Scientist: The surface this minibinder covers combines acidic loops, a few strand residues and a hydrophobic stretch of helix. It belongs to a Nif11 domain-containing protein from Bacteroidota.

The target sequence is: MVEVFKTNVKYQEEANGIIDHIRNAFDGYDANFDLEDCDKILRVCSQTKKIDAESIIKIVQNSGFDAEVLDEDTKILTSGFSDIKSDLIILTTSLSFLVL

The 78-residue starting binder is: SRKLFLMVLKNILRIAESPGKYNIKKATSAIKRIVYENKGMDSEELIMARKLLNKLKKNGKLSPSDISTIKTKIAELQ

Computed backbone of the complex, before any changes:
């Protein structure tokens, strides 16, 4: 189970603090940031549980930053994007199974 | 492992070569979500994908040089 967030966290020390809060608040969650991405990506995962995105957003907000689920829109207005997403989902499911 | 990277590059190229067809901001975010959901790319692949997606989101297009680089990499992986 994985969820991906866009944030405005800028520095690794602040990111590390948020990671620690997430790990302390939720058994079985793991988290990492990619601060080299212009969206300051936060990735949260659990092997056994769905990610509580609303609670993660609140943890980030309580630390003085903001977060939202990356691409929460469920549709792209063109059929071409729908095809792209469907193809990627099939491939990534296969790759995740092989890697795990 | 190269299957995810290949599919990501093909979709970046499709968006870049289809001006006006896609909402660029939403399309790049959807591809970026899949990139980060799936730890299936090595560090060099991630660096390249992130750089291309950020350029496409920021500029609304990719340079002819970037497009050529993507096409060459796709050919190598196929």
């Amino acid at each position: 189970m994985v969820e991906v967030f866009k944030t405005n966290v800028k520095y690794q020390e602040e990111a590390n603090g948020i990671i620690d809060h997430i790990r302390n608040a939720f058994d079985g969650y793991d988290a990492n940031f990619d601060l080299e991405d212009c969206d300051k990506i936060l990735r949260v995962c659990s092997q056994t549980k769905k990610i509580d995105a609303e609670s993660i957003i609140k943890i980030v907000q309580n630390s003085g930053f903001d977060a939202e689920v990356l691409d929460e829109d469920t549709k792209i207005l063109t059929s071409g994007f729908s095809d792209i997403k469907s193809d990627l989902i099939i491939l990534t499911t296969s790759l995740s199974f092989l890697v795990l | 492992s190269r299957k995810l990277f290949l599919m990501v590059l093909k979709n970046i190229l499709r968006i870049a070569e289809s001006p006006g067809k896609y909402n660029i901001k939403k399309a790049t975010s959807a591809i970026k979500r899949i990139v980060y959901e799936n730890k299936g790319m090595d560090s060099e692949e991630l660096i390249m994908a992130r750089k291309l997606l950020n350029k496409l989101k920021k500029n609304g297009k990719l340079s002819p040089s970037d497009i050529s680089t993507i096409k060459t990499k796709i050919a190598e992986l196929q």

How do they meet?

Colleague: Every structure and every effect on binding we discuss is computed, not measured. The binder's second helix sets Tyr36 against the target's Val4 and Ile41. Nearby, binder Lys32, Arg50 and Lys57 form salt bridges with the target's acidic loop, which runs from Asp34 to Asp39.

Scientist: We compare each trial with the baseline, the best design so far. What do Leu4→Phe and Ile34→Val do?

Colleague: Neither Leu4 in the first helix nor Ile34 in the second keeps a contact with the target. The pair is predicted to bind about as well, so the baseline stays. The pose shifts and Val34 meets target Leu91 and Leu95, but binder Arg50 loses its salt bridge to target Glu36. The gains and losses may cancel.

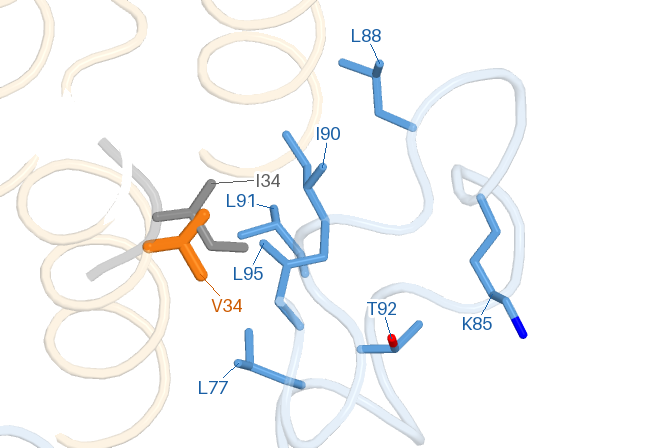
Ile34→Val near target Leu91 and Leu95, with the old side chain gray, the new one orange and target residues blue. The close-ups each come from a single predicted structure, whose polar contacts are dashed; only those that persist from model to model count as bonds in the text.

Scientist: What about Ser1→Asn with Arg50→Trp?

Colleague: Ser1 has no lasting contact, while Arg50, in the third helix, lies against target Asp34, Glu36 and Asp37, forming salt bridges with the first two. The variant is far less likely to bind, by the model. It has no reliable pose to inspect, but a bulky neutral ring is plausibly a poor partner for clustered carboxylates.

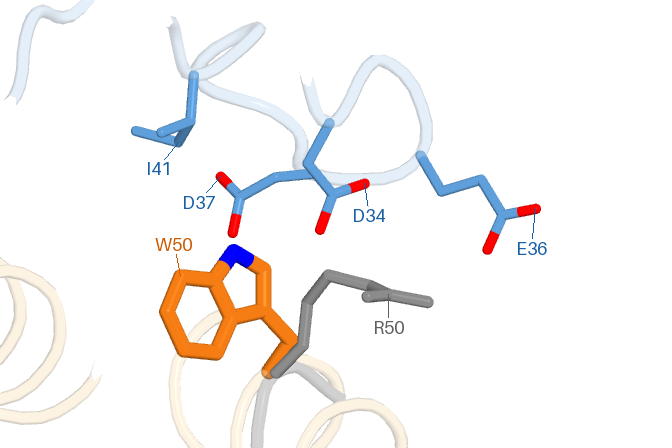
Arg50→Trp overlaid on the baseline pose beside target Asp34, Glu36 and Asp37.

Scientist: And Tyr22→Leu with Arg50→Tyr?

Colleague: Tyr22, in a binder loop, rests on target Phe81 and Ile84, and Arg50 holds the acidic loop. These substitutions are expected to hurt greatly. No dependable placement emerges. Losing aromatic packing, losing the positive charge, or both could be responsible.

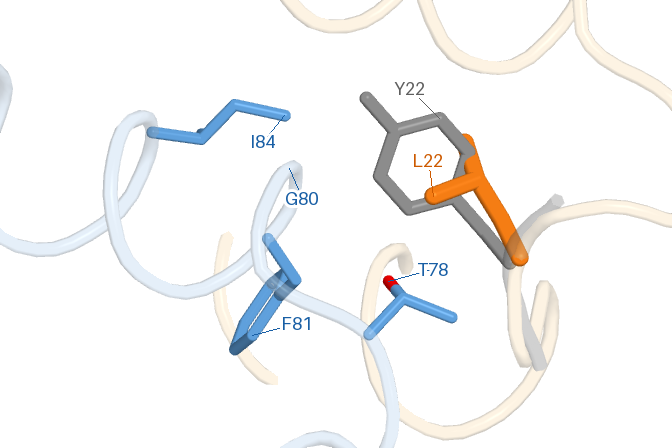
Tyr22→Leu overlaid on the baseline pose near target Phe81 and Ile84.

Scientist: How do Lys3→Met, Leu4→Phe and Asn38→Ser fare?

Colleague: Lys3 and Leu4 are in the first helix and Asn38 in a loop, none consistently touching the target. This design is predicted to bind better and becomes the baseline. The new residues make no lasting contacts either. The pose shifts, separating binder Glu37 from the like-charged target Glu3 but breaking Arg50's bridge to target Glu36. Reduced repulsion might contribute, though the contacts don't clearly explain the gain.

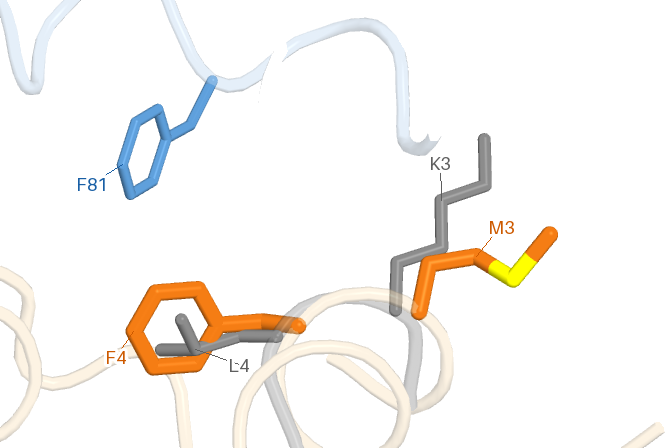
Lys3→Met and Leu4→Phe with target Phe81, the old binder overlaid on the new pose.

Scientist: What happens with Lys21→Met and Lys39→Thr?

Colleague: Both are loop residues. Lys21 has no regular partner, and Lys39 lies against target Arg43 despite their like charges. The variant is predicted to bind worse. Thr39 only grazes Arg43, and in the shifted pose binder Glu37 loses its backbone hydrogen bond to that arginine. Such losses may outweigh any relief from repulsion.

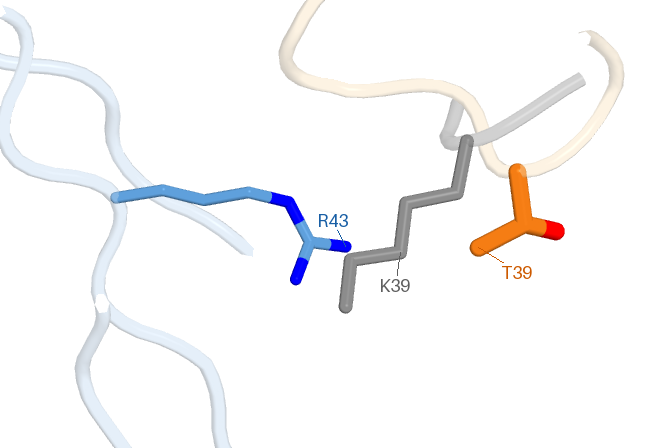
Lys39→Thr beside target Arg43, the old binder overlaid on the new pose.

Scientist: And Ser29→Asn with Lys58→Gln?

Colleague: Ser29, in the second helix, touches target Asp71, while Lys58, in the third, has no stable contact. The pair is expected to help, and both substitutions join the baseline. Asn29 lies along target Leu70, Asp71 and Glu72 and hydrogen-bonds to Asp71's backbone, and Gln58 meets target Cys38. As the pose shifts, binder Tyr22 reaches target Ile76 and binder Lys26 pairs with target Asp71. Either new amide could be improving the fit.

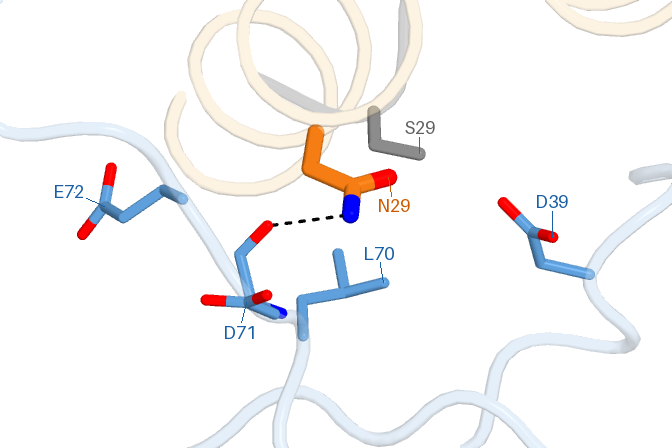
Ser29→Asn beside target Leu70, Asp71 and Glu72.

Scientist: What do Asn29→Phe and Arg33→Trp do?

Colleague: Asn29 has those contacts, and Arg33, a turn along the helix, bridges target Glu3 and Glu72 and hydrogen-bonds to Leu70's backbone. Binding is predicted to be far worse. The binder cannot be placed with confidence, perhaps because two large aromatics crowd a polar patch while removing a complementary charge.

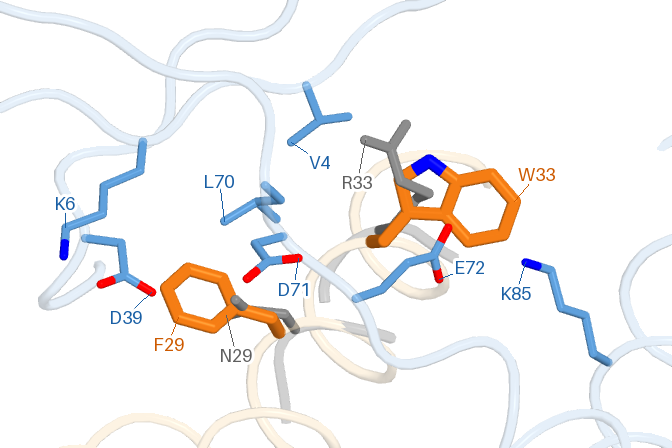
Asn29→Phe and Arg33→Trp overlaid on the baseline pose near target Leu70, Asp71 and Glu72.

Scientist: How about Asn11→Thr, Ile31→Val and Tyr36→Phe?

Colleague: Asn11, in the first helix, touches target Phe81 and Ile84, and Ile31, in the second, touches Phe81. Tyr36 adds hydrogen bonds with target Asp34 and Asp37 to its packing. By the model, this variant is much less likely to bind. Thr11 contacts target Ile76 and Phe81, and Val31 loses contact. Phe36 keeps the packing but lacks the hydroxyl that bonds to the aspartates, a likely cost that this trial doesn't isolate.

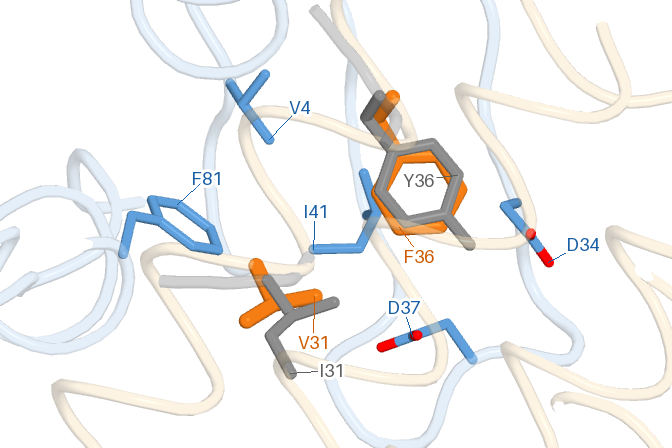
Tyr36→Phe and Ile31→Val with target Asp34, Asp37, Ile41 and Phe81.

Scientist: And Arg14→Trp with Tyr36→Asn?

Colleague: Arg14, in the first helix, just brushes target Gly80, while Tyr36 sits among target Val4, Asp34, Asp37 and Ile41. The pair is expected to hurt badly. There is no trustworthy pose, but asparagine is probably too short to reproduce tyrosine's packing and hydrogen bonds. The tryptophan may also contribute.

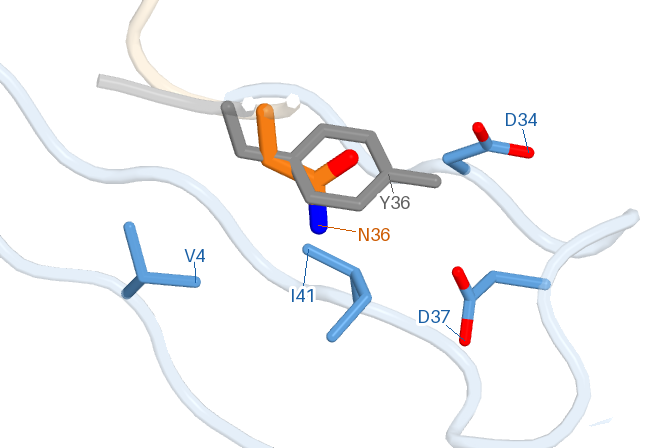
Tyr36→Asn overlaid on the baseline pose among target Val4, Asp34, Asp37 and Ile41.

Scientist: What of Asn29→Met with Tyr36→Phe?

Colleague: Asn29 hydrogen-bonds to the backbone of target Asp71, and Tyr36 to target Asp34 and Asp37. This design is predicted to bind far worse. Those bonds disappear, the pose moves, and Met29 touches only target Leu70. Both trials containing Phe36 preserve its ring packing, which suggests the hydroxyl matters, although each includes other substitutions.

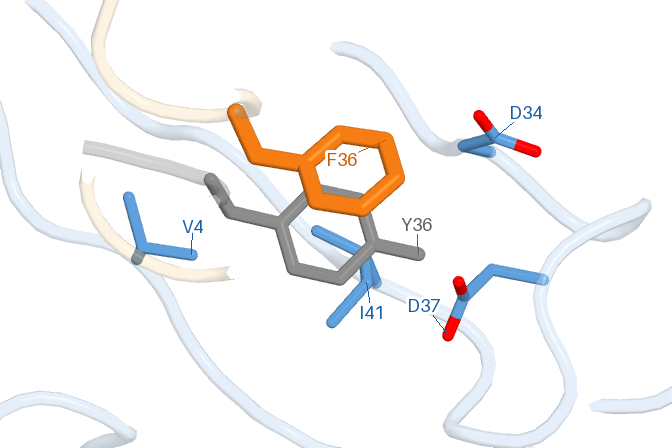
Tyr36→Phe among target Val4, Asp34, Asp37 and Ile41.

Scientist: What follows from Lys26→Gln, Asp42→Ser and Arg50→Gln?

Colleague: Lys26, in the second helix, lies along target Asp71 to Asp73 and pairs with Asp71. Binder Asp42, in a loop, has no steady partner, and Arg50 pairs with target Asp34. The model makes binding far less likely. In a shifted pose, Gln26 meets target Ile76 and Gln50 hardly reaches Asp34. Both salt bridges are gone, and neutral amides probably suit this acidic surface less well.

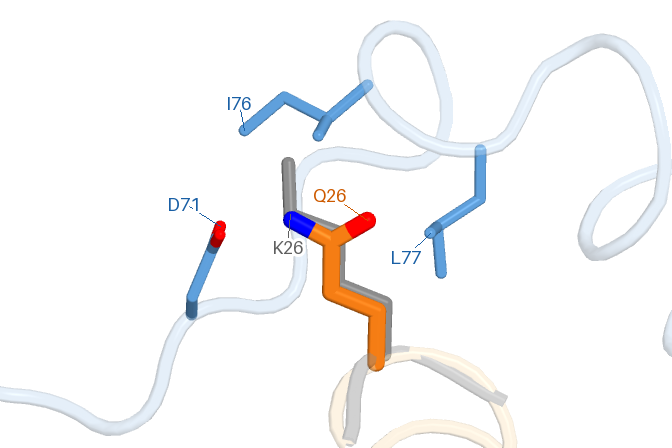
Lys26→Gln near target Asp71, Ile76 and Leu77, the old binder overlaid on the new pose.

Scientist: And Arg33→Lys, Ile34→Leu and Arg50→Lys?

Colleague: Arg33 pairs with target Glu3 and Glu72, Ile34 touches target Phe81, and Arg50 pairs with target Asp34. Predicted binding is about the same, so the baseline stands. Both lysines keep those salt bridges, and Leu34 rests on target Leu77. Positive charge seems to matter more here than arginine's particular shape.

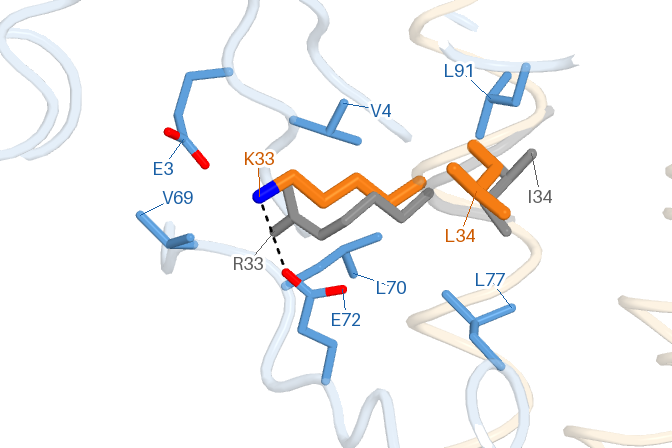
Arg33→Lys and Ile34→Leu near target Glu3, Val4, Glu72 and Leu77.

Scientist: How do Glu37→Ser and Leu46→Phe fare?

Colleague: Glu37, ending the second helix, touches target Val2, sits near target Glu3 and makes a backbone hydrogen bond to target Arg43. Leu46, in the third helix, skims target Asp34. The variant is more likely to bind, by the model, and becomes the baseline. Ser37 keeps the Val2 contact without the like charge or the hydrogen bond, and Phe46 still only skims Asp34. Binder Arg50 regains its bridge to target Glu36. Removing an acid beside an acid is a plausible reason, but the two substitutions aren't separated.

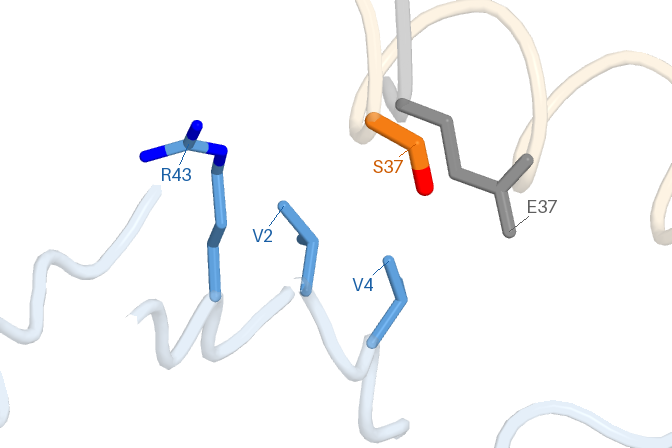
Glu37→Ser near target Val2, Val4 and Arg43.

Scientist: What about Asn11→Thr with Lys26→Gln?

Colleague: Asn11 now rests on target Ile84, and Lys26 lightly touches target Asp71 and Asp73. The pair is expected to hurt. Thr11 only grazes target Asp87, Leu88 and Leu91, while Gln26 meets target Ile76. The binder's first helix gains hydrophobic contacts, but its Arg14 loses a salt bridge to target Asp83, which may be the greater cost.

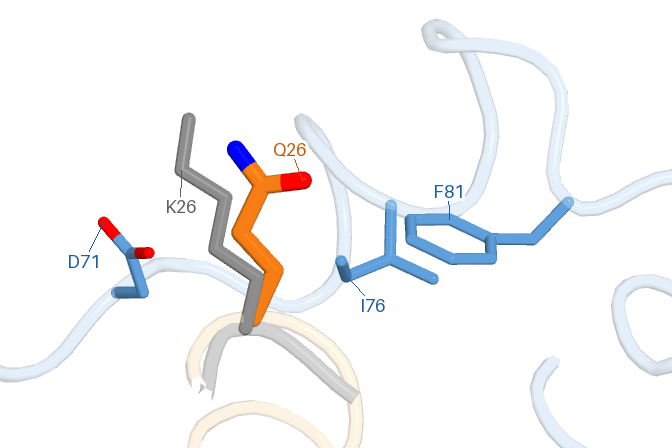
Lys26→Gln near target Asp71, Ile76 and Phe81, the old binder overlaid on the new pose.

Scientist: And Ala27→Gln with Lys57→Glu?

Colleague: Ala27, in the second helix, brushes target Leu77, and Lys57, in the third, forms a salt bridge with target Asp39. The design is predicted to bind much worse. Gln27 makes only faint contacts, and Glu57 brings negative charge close to target Asp37 and Asp39. The pose shifts and the binder's first helix loses packing. Repulsion at the acidic loop is the likeliest explanation.

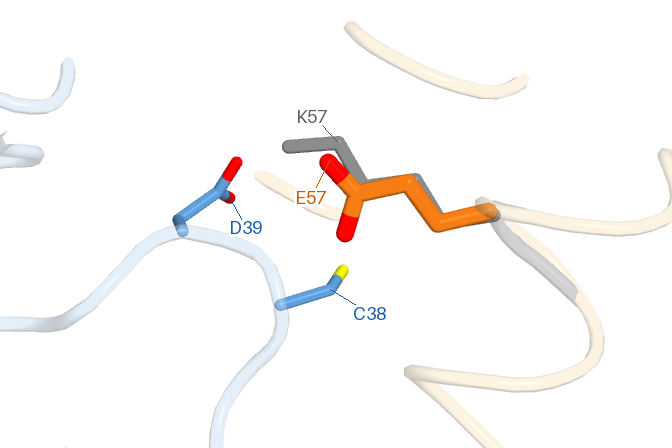
Lys57→Glu beside target Cys38 and Asp39, the old binder overlaid on the new pose.

Scientist: What do Lys39→Asp and Ser65→Gln do?

Colleague: In this baseline, neither Lys39 nor the fourth helix's Ser65 holds a target contact. The substitutions are expected to make little difference and aren't kept. The binder's new Asp39 scarcely reaches target Arg43 and Gln65 finds no partner, so both positions seem peripheral.

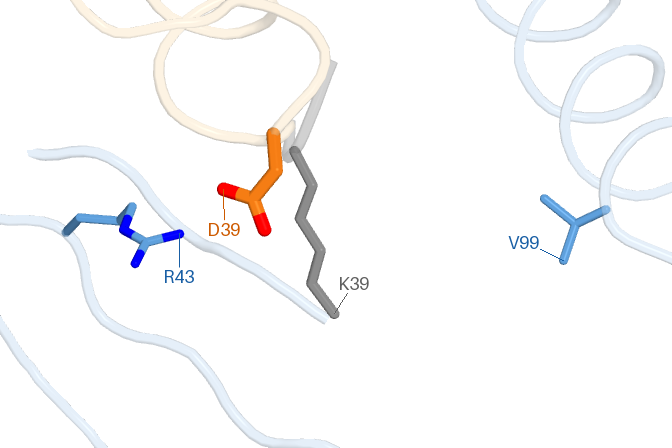
Lys39→Asp with target Arg43 and Val99.

Scientist: How about Lys21→Tyr, Lys39→Ile and Arg50→Asn?

Colleague: Lys21 grazes target Gly80, Lys39 has no partner, and Arg50 bridges target Asp34 and Glu36. This variant is far less likely to bind, by the model. Tyr21 brushes target Ser79, Ile39 stays unengaged, and Asn50 hydrogen-bonds to target Asp37. That bond probably cannot replace the salt bridges, in keeping with the other trials that remove this charge.

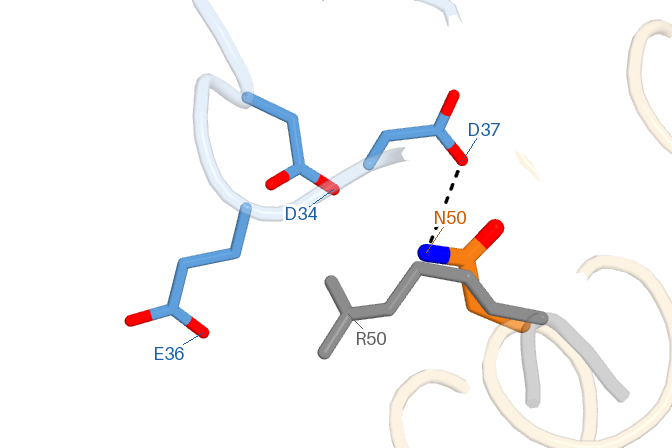
Arg50→Asn beside target Asp34, Glu36 and Asp37.

Scientist: And Met3→Leu, Lys26→Gln and Lys39→Asp?

Colleague: Of these, only Lys26 touches the target, lightly, at Asp71 and Asp73. The design is predicted to bind about equally well, so the baseline remains. Gln26 settles against target Asp73, Ile76 and Phe81, and the other two make no lasting contact. Binder Arg14 trades target Asp83 for Asp87. Glutamine at 26 thus appears tolerable, and the earlier losses involving it may owe more to its companion substitutions.

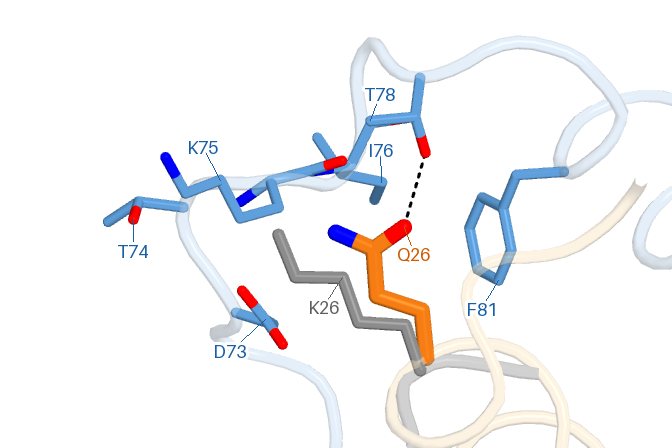
Lys26→Gln near target Asp73, Ile76 and Phe81, the old binder overlaid on the new pose.

Scientist: Which design comes out best overall?

Colleague: The one carrying Lys3→Met, Leu4→Phe, Ser29→Asn, Glu37→Ser, Asn38→Ser, Leu46→Phe and Lys58→Gln. It is predicted to bind far better than the start, with a confidently modelled interface.

Its sequence is: SRMFFLMVLKNILRIAESPGKYNIKKATNAIKRIVYSSKGMDSEEFIMARKLLNKLKQNGKLSPSDISTIKTKIAELQ

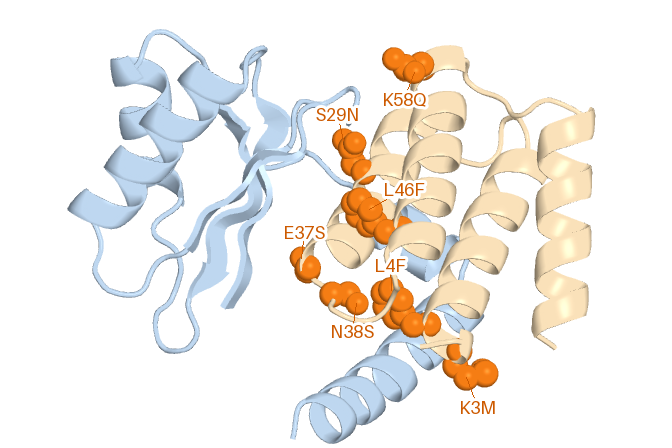
The final complex, with the target pale blue, the binder pale orange and side chains that differ from the start as orange spheres.

Scientist: So what does this target want from a binder?

Colleague: The predictions favor positive charge facing its acids: binder Lys32, Arg50 and Lys57 at the acidic loop, and Arg33 at target Glu3 and Glu72. Lysine appears acceptable at 33 and 50. They also favor tyrosine at binder position 36, with its ring against target Val4 and Ile41 and its hydroxyl bonded to Asp34 and Asp37.

Around that core, the favored design has neutral polar side chains at binder positions 29, 37 and 58, though each arrives alongside other substitutions. Binder Phe4, Met7, Tyr22, Ala30 and Ile34 cover the target's hydrophobic helical surface, and binder Arg14 pairs with target Asp83.

The predictions argue against neutral residues at binder position 50, an acid at 57, losing the tyrosine hydroxyl at 36, and bulky aromatics at 29 and 33 together. Extra hydrophobic contact alone is no assurance of better predicted binding.